User: A single arginine stands among the leucines, histidines and other residues of a site made largely of strands. The target is an ATP synthase F1 complex delta/epsilon subunit N-terminal domain-containing protein from unclassified Candidatus Omnitrophota, and the binder is a nanobody.

Target sequence: MAPSYKLRVITPHGEAYSGDVTHTLLPAEDGLVGVLAHHAPYVTSSQGGPLRIRETDGSEKVFRVGIGFFEVAHNEATFLTQSFTSTLSH

Starting nanobody: QVQLVESGGGLVQPGGRLRLSCAASGFTFSRAYMQWYRQSPGTERELVAAISGGPGGTDYGDSVKGRFTISRDNAKTTVYLEMNSLKPEDTATYYCSADDGYGRYWGRGTQVTVSS

Predicted complex (target, then binder):
């Protein structure tokens, strides 16, 4: 029952991720920033690093993102980034 | 080795206050996303408060808004939870959690009991 918001990750090659999430932990310039649903309007730059998301089914996924910026407003979030890759599995 | 050691729990009367501390080591604290969770017997662990490593701010669970305050001291690598206007419903084991982007870590917890 956790509230959710729409997250999109956009690269030069197009939309690399789109989904409903309950939490995003993103690598902002000065540290990791957690974003829950209904967050106040917020924009930050990112130098890249790990992006952790929690989807509405409770699953967590970890990705690597490159340089870019993150924006959330009106319960929608966009991460514009140079690259987006899955964490390697075992 | 990542370590999170909670302290400051105890027995307190309703309406009282406590300050919890979580001393951290083994990761880059200033960038980490730090959280407090709590769990009562027979319930799921619930988020109490969170604080971002950057200027992203703080978040609180609905049941504690206005009464609890999370803060951090990067020089001491410590996160705090100031707990005011305590109620019997706040009785739980309180856990410190850290996310450094590579993993999520948990402390062993500290007991808070609010009883007359």
């Amino acid at each position: 029952m956790a509230p959710s918001y729409k997250l999109r990750v956009i690269t030069p090659h197009g939309e690399a991720y789109s989904g409903d999430v309950t939490h995003t932990l993103l690598p902002a310039e000065d540290g990791l920033v957690g974003v829950l649903a209904h967050h106040a309007p917020y924009v930050t730059s990112s130098q890249g690093g790990p992006l952790r998301i929690r989807e509405t089914d409770g699953s967590e996924k970890v990705f690597r993102v490159g340089i870019g910026f993150f924006e959330v407003a009106h319960n929608e979030a966009t991460f514009l980034t140079q690259s987006f890759t899955s964490t390697l599995s075992h | 080795q990542v370590q999170l050691v909670e302290s400051g729990g105890g027995l307190v009367q309703p309406g009282g206050r406590l300050r919890l501390s979580c001393a951290a080591s083994g990761f880059t604290f200033s960038r980490a996303y730090m959280q407090w969770y709590r769990q009562s017997p027979g319930t799921e662990r619930e988020l109490v408060a969170a604080i971002s490593g950057g200027p992203g701010g703080t978040d609180y669970g609905d049941s504690v808004k206005g009464r609890f305050t999370i803060s951090r001291d990067n020089a001491k690598t410590t996160v705090y939870l100031e707990m005011n206007s305590l109620k019997p419903e706040d009785t739980a084991t309180y856990y410190c959690s850290a996310d450094d982007g590579y993993g999520r870590y948990w402390g062993r917890g500290t007991q808070v009991t609010v009883s007359s």

How do they meet?

Expert: All structures and effects here come from computation, not experiment. Numbering runs sequentially along each chain, without an antibody scheme.

In the binder's CDR1, R31 hydrogen-bonds to the target's backbone, and Y33 to target H23. In CDR2, S52 and G53 bond to the backbone of target G34 and L32 respectively, while D59 rests on target L36. In CDR3, D99 forms a salt bridge with that arginine, target R52, and binder R104 forms another with target E60.

User: Summarise the binding consequence of G53R.

Expert: Reduced binding is predicted. The arginine keeps glycine's backbone bond to target L32 and adds contact with target D30 and G31. Binder R31 also gains contact with D30 but loses its bond to target A28, so the long side chain may disturb its neighbour. The starting design remains the incumbent, the best so far and the base for further substitutions.

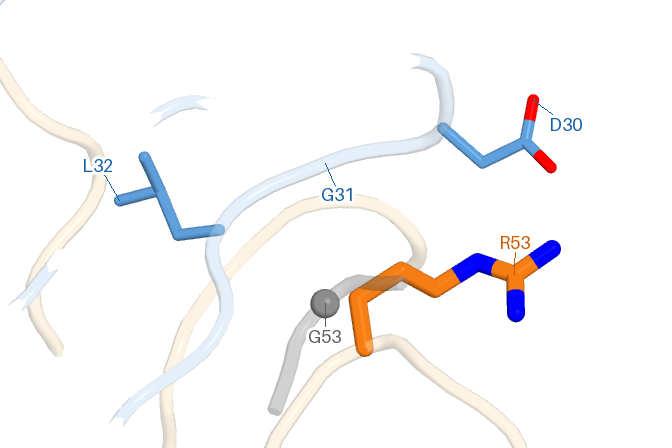
G53R beside target D30, G31 and L32, with the old side chain gray, the new one orange and target residues blue. Only one of the repeated predictions is pictured each time, with dashes for its possible hydrogen bonds; a bond that most other predictions lack is treated as absent in the text.

User: Does Y33K disrupt association with the target?

Expert: Yes, severe disruption is predicted. The tyrosine bonds to target H23 and lies against H23, L25 and G34, whereas the lysine design has no reliable placement. A flexible, charged chain is probably a poor substitute for a ring on this partly nonpolar patch.

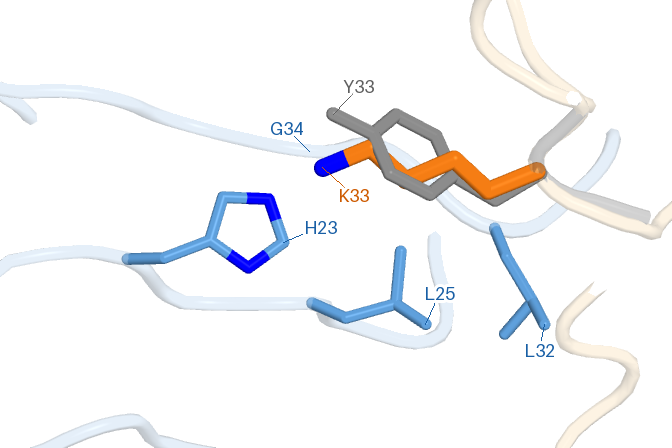
Y33K overlaid on the earlier pose, with target H23, L25, L32 and G34.

User: If I drop R31N with D59T from the panel, do I miss a better binder?

Expert: No, predicted binding declines. Asparagine retains the backbone bond to target L32 but lacks arginine's bonds to target A28 and E29. Threonine still touches target L36, and binder G54 gains a backbone bond to L32. Lost reach at position 31 is a plausible cause, though neither substitution is isolated.

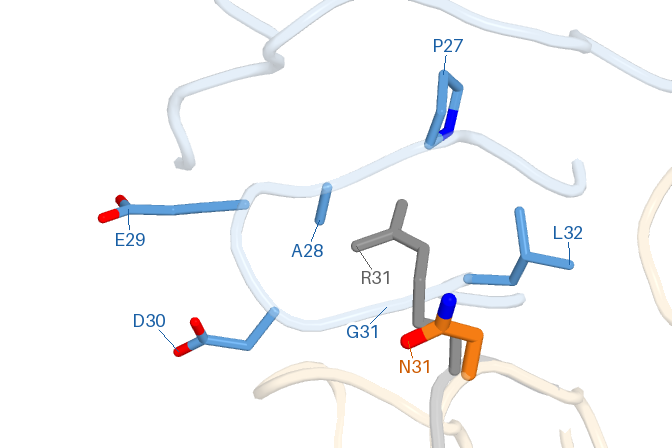
R31N beside the target stretch from P27 to L32.

User: Would S52Y with G103T tighten or loosen the grip?

Expert: Loosen it, in the model. Binder Y52 gives up serine's bond to target G34 and bonds to target H23, while binder Y33 loses its own H23 bond and its G34 contact. Binder D59 also leaves target L36. Position 103 only grazes target R52 either way. The two tyrosines may compete for one patch, but T103 could share the blame.

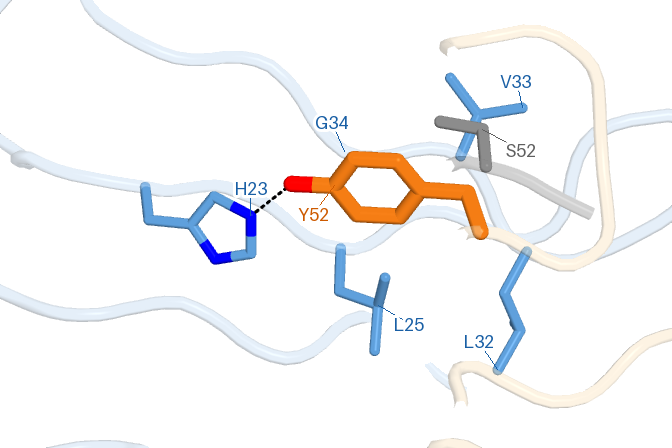
S52Y with target H23, L25, V33 and G34.

User: What is the binding consequence of Y33F with G53L?

Expert: Greatly reduced binding is expected. Phenylalanine lacks the hydroxyl for bonding to target H23, and leucine adds bulk where the binder's backbone meets target L32. No dependable pose emerges, and this pair cannot show which change matters.

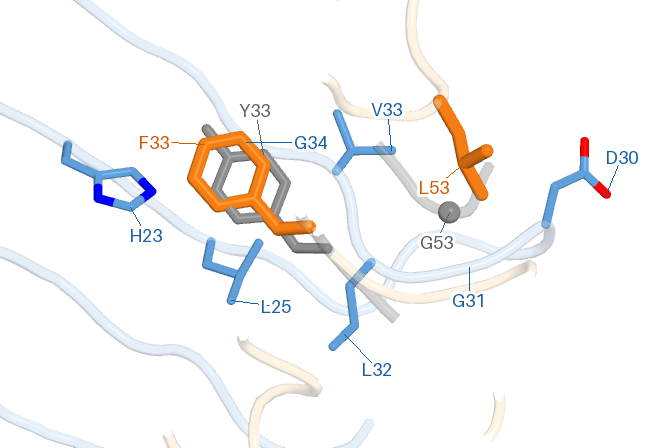
Y33F and G53L with target H23, L25 and D30 through G34.

User: Does G53Y with D99H disrupt association?

Expert: Yes, the computed loss is large. Histidine removes the negative charge paired with target R52, while tyrosine puts a ring beside the backbone bond to target L32. Either could be responsible, and the complex is too uncertain to read new contacts from.

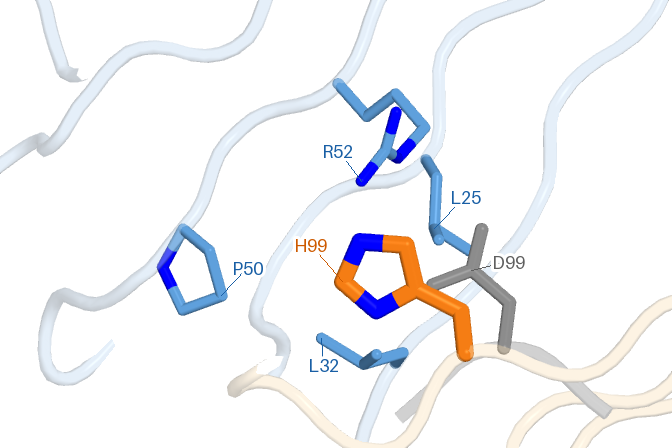
D99H with target L25, L32, P50 and R52.

User: Would skipping G53L alone mean missing a better binder?

Expert: No, predicted binding falls steeply. Replacing the glycine that bonds to target L32 with leucine is enough to leave no credible pose, so the earlier pairing says little about Y33F. Since the longer arginine keeps a pose, leucine's branched shape may be what fits badly here.

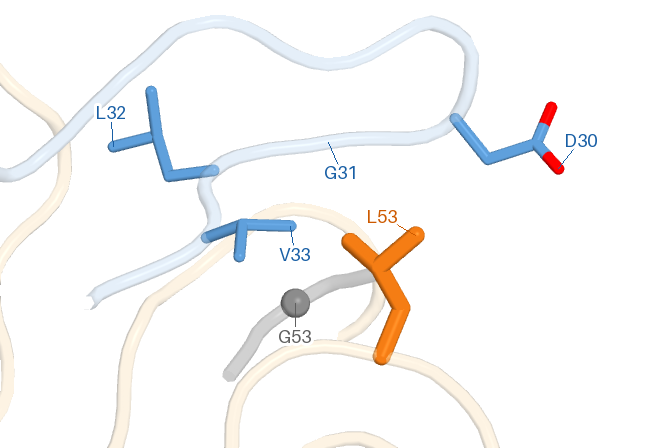
G53L with target D30, G31, L32 and V33.

User: Would D99W with G103D tighten or loosen the grip?

Expert: Tighten it, by prediction, making this the incumbent. Tryptophan lies against target L25 and R52 as aspartate does, without the salt bridge. A broad ring plausibly suits both leucine and arginine's flat face. Binder D103 has no lasting target contact, where glycine brushes R52.

Elsewhere, binder R31 and P55 gain contact with target D30, and binder Y102 with target V62. R31 loses its bond to target A28, and binder R104 loses both its salt bridge to target E60 and its closeness to the like-charged target R54. Neither substitution can take sole credit.

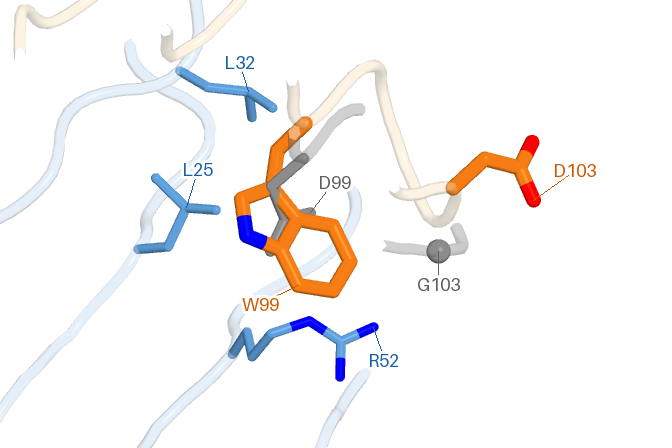
D99W and G103D with target L25, L32 and R52.

User: Summarise what G53P does to binding.

Expert: Modelled binding is far weaker than the incumbent's. Proline has no amide hydrogen and restricts the backbone, which may prevent the bond glycine makes with target L32. There is no trustworthy pose to confirm that.

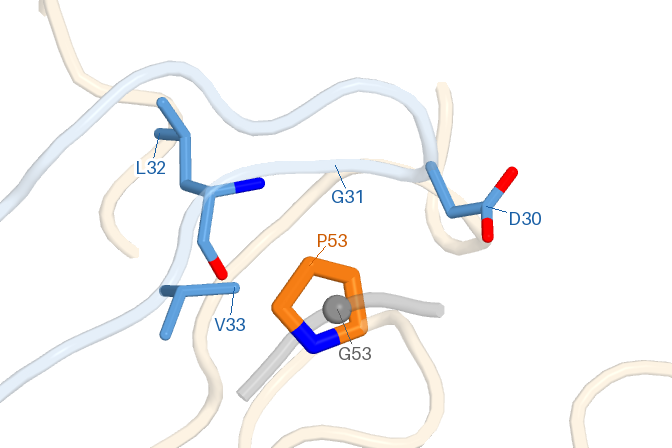
G53P superimposed on the earlier pose, beside target D30 through V33.

User: Does D59N with W99R disrupt association?

Expert: Yes, it is predicted to suffer badly. Arginine replaces the ring on target L25 and brings a positive charge toward target R52, while asparagine neutralises the residue on target L36. Repulsion is a reasonable guess, but the design has two changes and no settled placement.

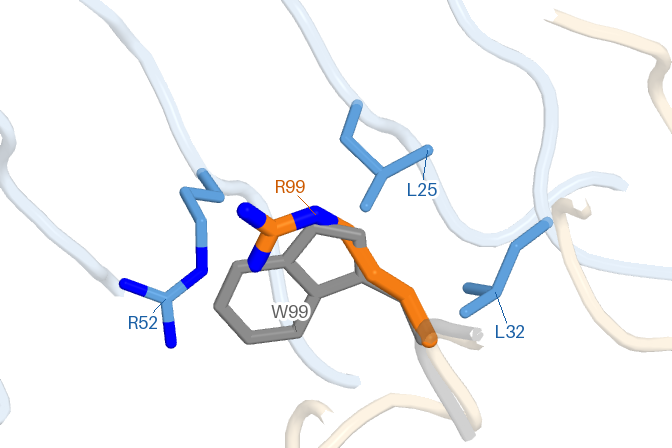
W99R overlaid on the earlier pose, with target L25, L32 and R52.

User: If I drop Y102A, do I miss a better binder?

Expert: Yes, keep it; it is predicted to bind better and becomes the incumbent. Tyrosine's contacts with target P50 and V62 disappear, and alanine merely skims target R52. However, binder framework residue L47 now meets target L36, and binder D59 bonds to the L36 backbone and touches target H39. Trimming CDR3 may let the other side of the interface seat more closely.

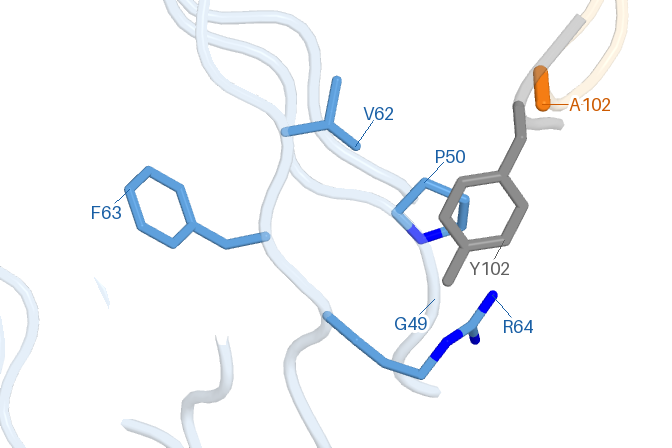
Y102A with target P50, V62 and their neighbours.

User: Would D103G tighten or loosen the grip?

Expert: Loosen it, according to the prediction. Neither residue holds a steady target contact, yet restoring glycine costs binder D59 its contact with target H39. Aspartate therefore seems useful in this background and stays. It might restrain the loop, but direct contacts do not explain its value.

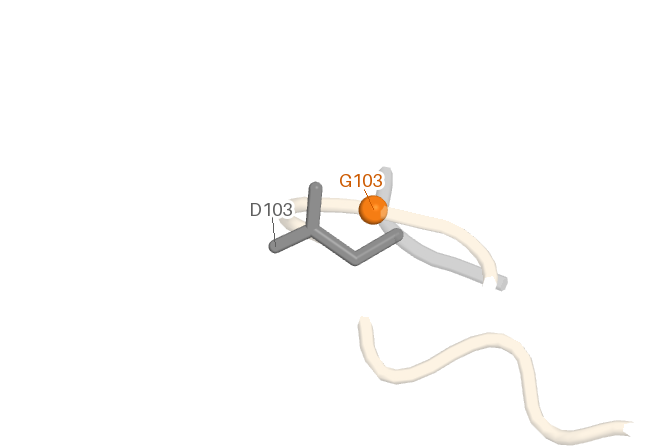
D103G, with no target residue near enough to draw.

User: What is the binding consequence of G53A?

Expert: Enhanced binding is predicted, and this design takes over as incumbent. Alanine preserves the backbone bond to target L32 and adds contact with target G31. A methyl group appears to fill a small space that accommodates arginine and leucine poorly, without proline's backbone constraints.

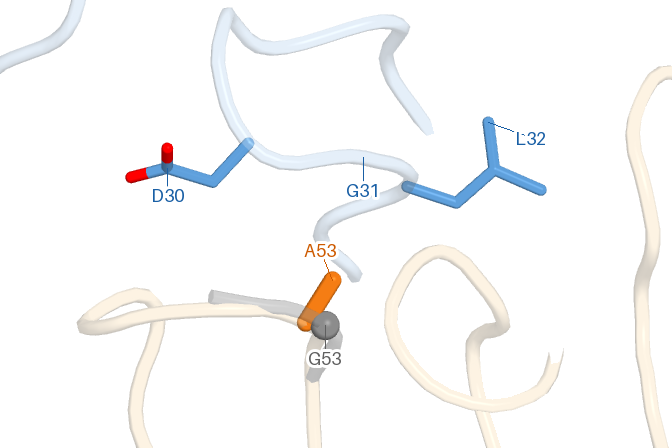
G53A with target D30, G31 and L32.

User: Does Y33Q with G56R disrupt association?

Expert: Yes, strongly, in the model. Glutamine removes the ring covering target H23, L25, L32 and G34, and arginine replaces a glycine whose backbone bonds to target H39. With no convincing pose, either loss or both could account for it.

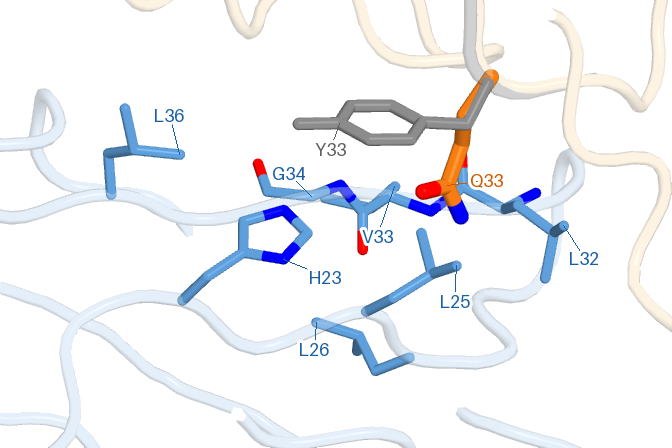
Y33Q placed on the earlier pose, with target H23, L25, L32 and G34.

User: Would leaving out Y33R mean missing a better binder?

Expert: No, expected binding drops sharply, and the nanobody finds no dependable position. Arginine can form hydrogen bonds but, like lysine, probably cannot reproduce tyrosine's fit against target H23 and the neighbouring leucines.

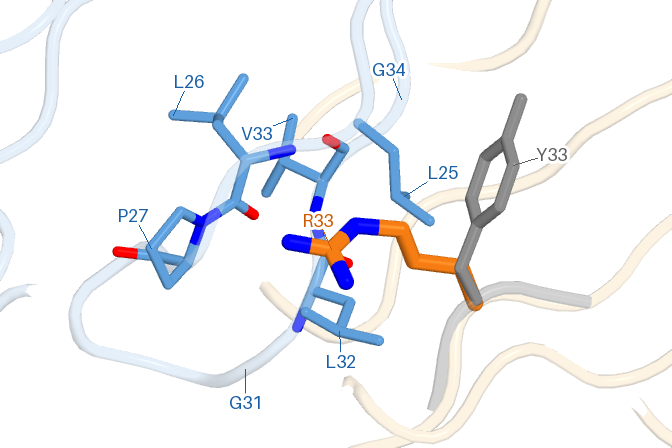
Y33R overlaid on the earlier pose, near target L25, L32 and G34.

User: Would Y33N with G56Y tighten or loosen the grip?

Expert: Loosen it greatly, as computed. Asparagine is likely too short and polar to cover target L25 and L32, and tyrosine may distort the loop that bonds to target H39. The pose is unresolved, and the two effects cannot be separated.

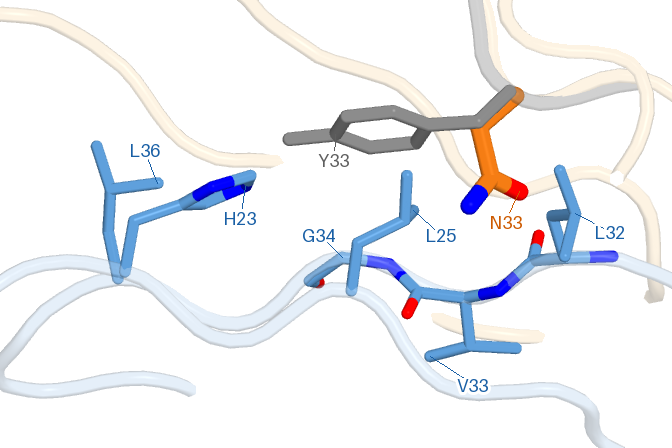
Y33N set on the earlier pose, with target H23, L25, L32 and G34.

User: Summarise the binding consequence of R31L with G54P.

Expert: Much weaker binding is predicted. Leucine's side chain cannot replace arginine's bond to the backbone of target E29. Binder G54 hardly reaches target D30, but proline there could reshape CDR2. Both explanations stay tentative without a reliable complex.

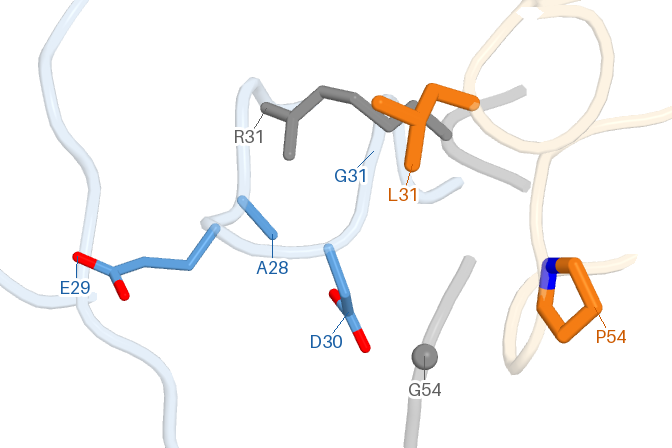
R31L and G54P with target A28, E29, D30 and G31.

User: Does G56F disrupt association?

Expert: Yes, modelled association is far poorer. Glycine's backbone bond to target H39 vanishes, and phenylalanine finds no steady partner. Binder L47 loses its contact with target L36, binder D59 its bond to that residue, and binder P55 its contact with target D30, although binder A102 gains target P50. Such scattered losses suggest the loop needs a shape that glycine allows.

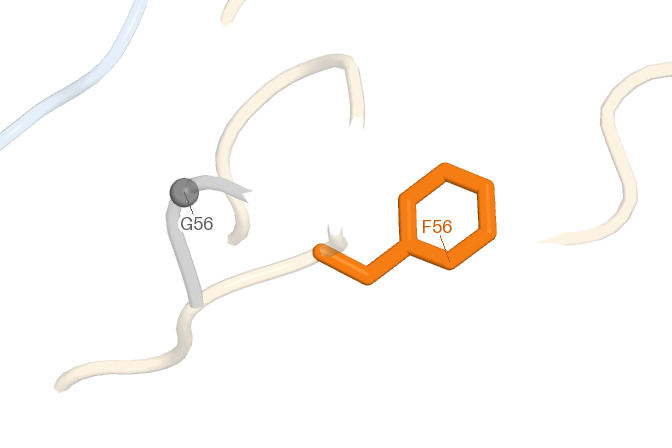
G56F with the old binder laid onto the new pose and no target residue close enough to draw.

User: If I drop G101N, do I miss a better binder?

Expert: No, predicted binding is about the same, and the incumbent stands. Glycine and asparagine both only brush target L32, so the added amide seems to find nothing useful to do.

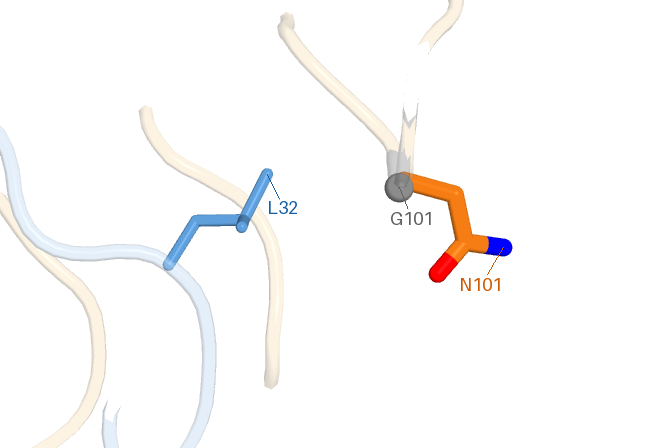
G101N beside target L32.

User: Which design is best overall?

Expert: The incumbent carrying G53A, D99W, Y102A and G103D, which is predicted to bind far better than the start, with a confidently modelled interface.

Final sequence: QVQLVESGGGLVQPGGRLRLSCAASGFTFSRAYMQWYRQSPGTERELVAAISAGPGGTDYGDSVKGRFTISRDNAKTTVYLEMNSLKPEDTATYYCSAWDGADRYWGRGTQVTVSS

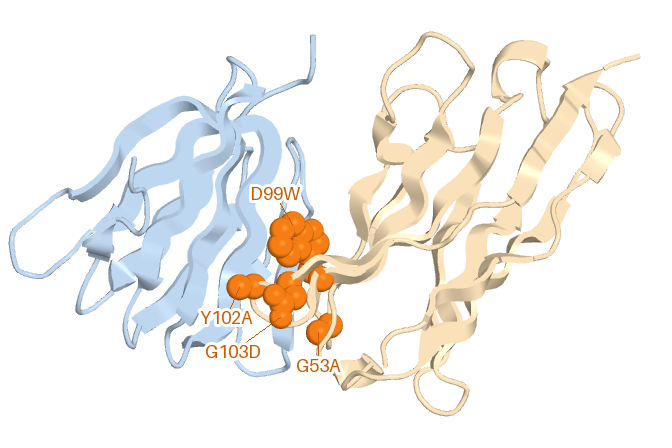
The whole final complex, with the target pale blue, the binder pale orange and side chains that differ from the start as orange spheres.

User: What does this target want from a binder?

Expert: The predictions favor backbone hydrogen bonds to target L32 from binder positions 31 and 53, with aromatic side chains nearby. Binder Y33 covers target H23, L25, L32 and G34, and binder W99 lies on target L25 and R52, though its benefit is seen only together with D103. Binder R31 supplies the reach to bond to target E29.

In CDR2 they favor small residues: S52 bonding to target G34, A53 against target G31, and G56 bonding to target H39. Binder L47 and D59 hold target L36, contacts that are fuller with a small alanine at binder position 102. Aspartate is preferred to glycine at 103, while 101 accepts glycine or asparagine.

They disfavor positive side chains at binder position 33, bulky residues or proline at 53, and phenylalanine at 56. On the weaker evidence of paired substitutions, they also argue against shortening R31, enlarging S52, placing proline at 54, or setting an arginine at 99 opposite the target's own.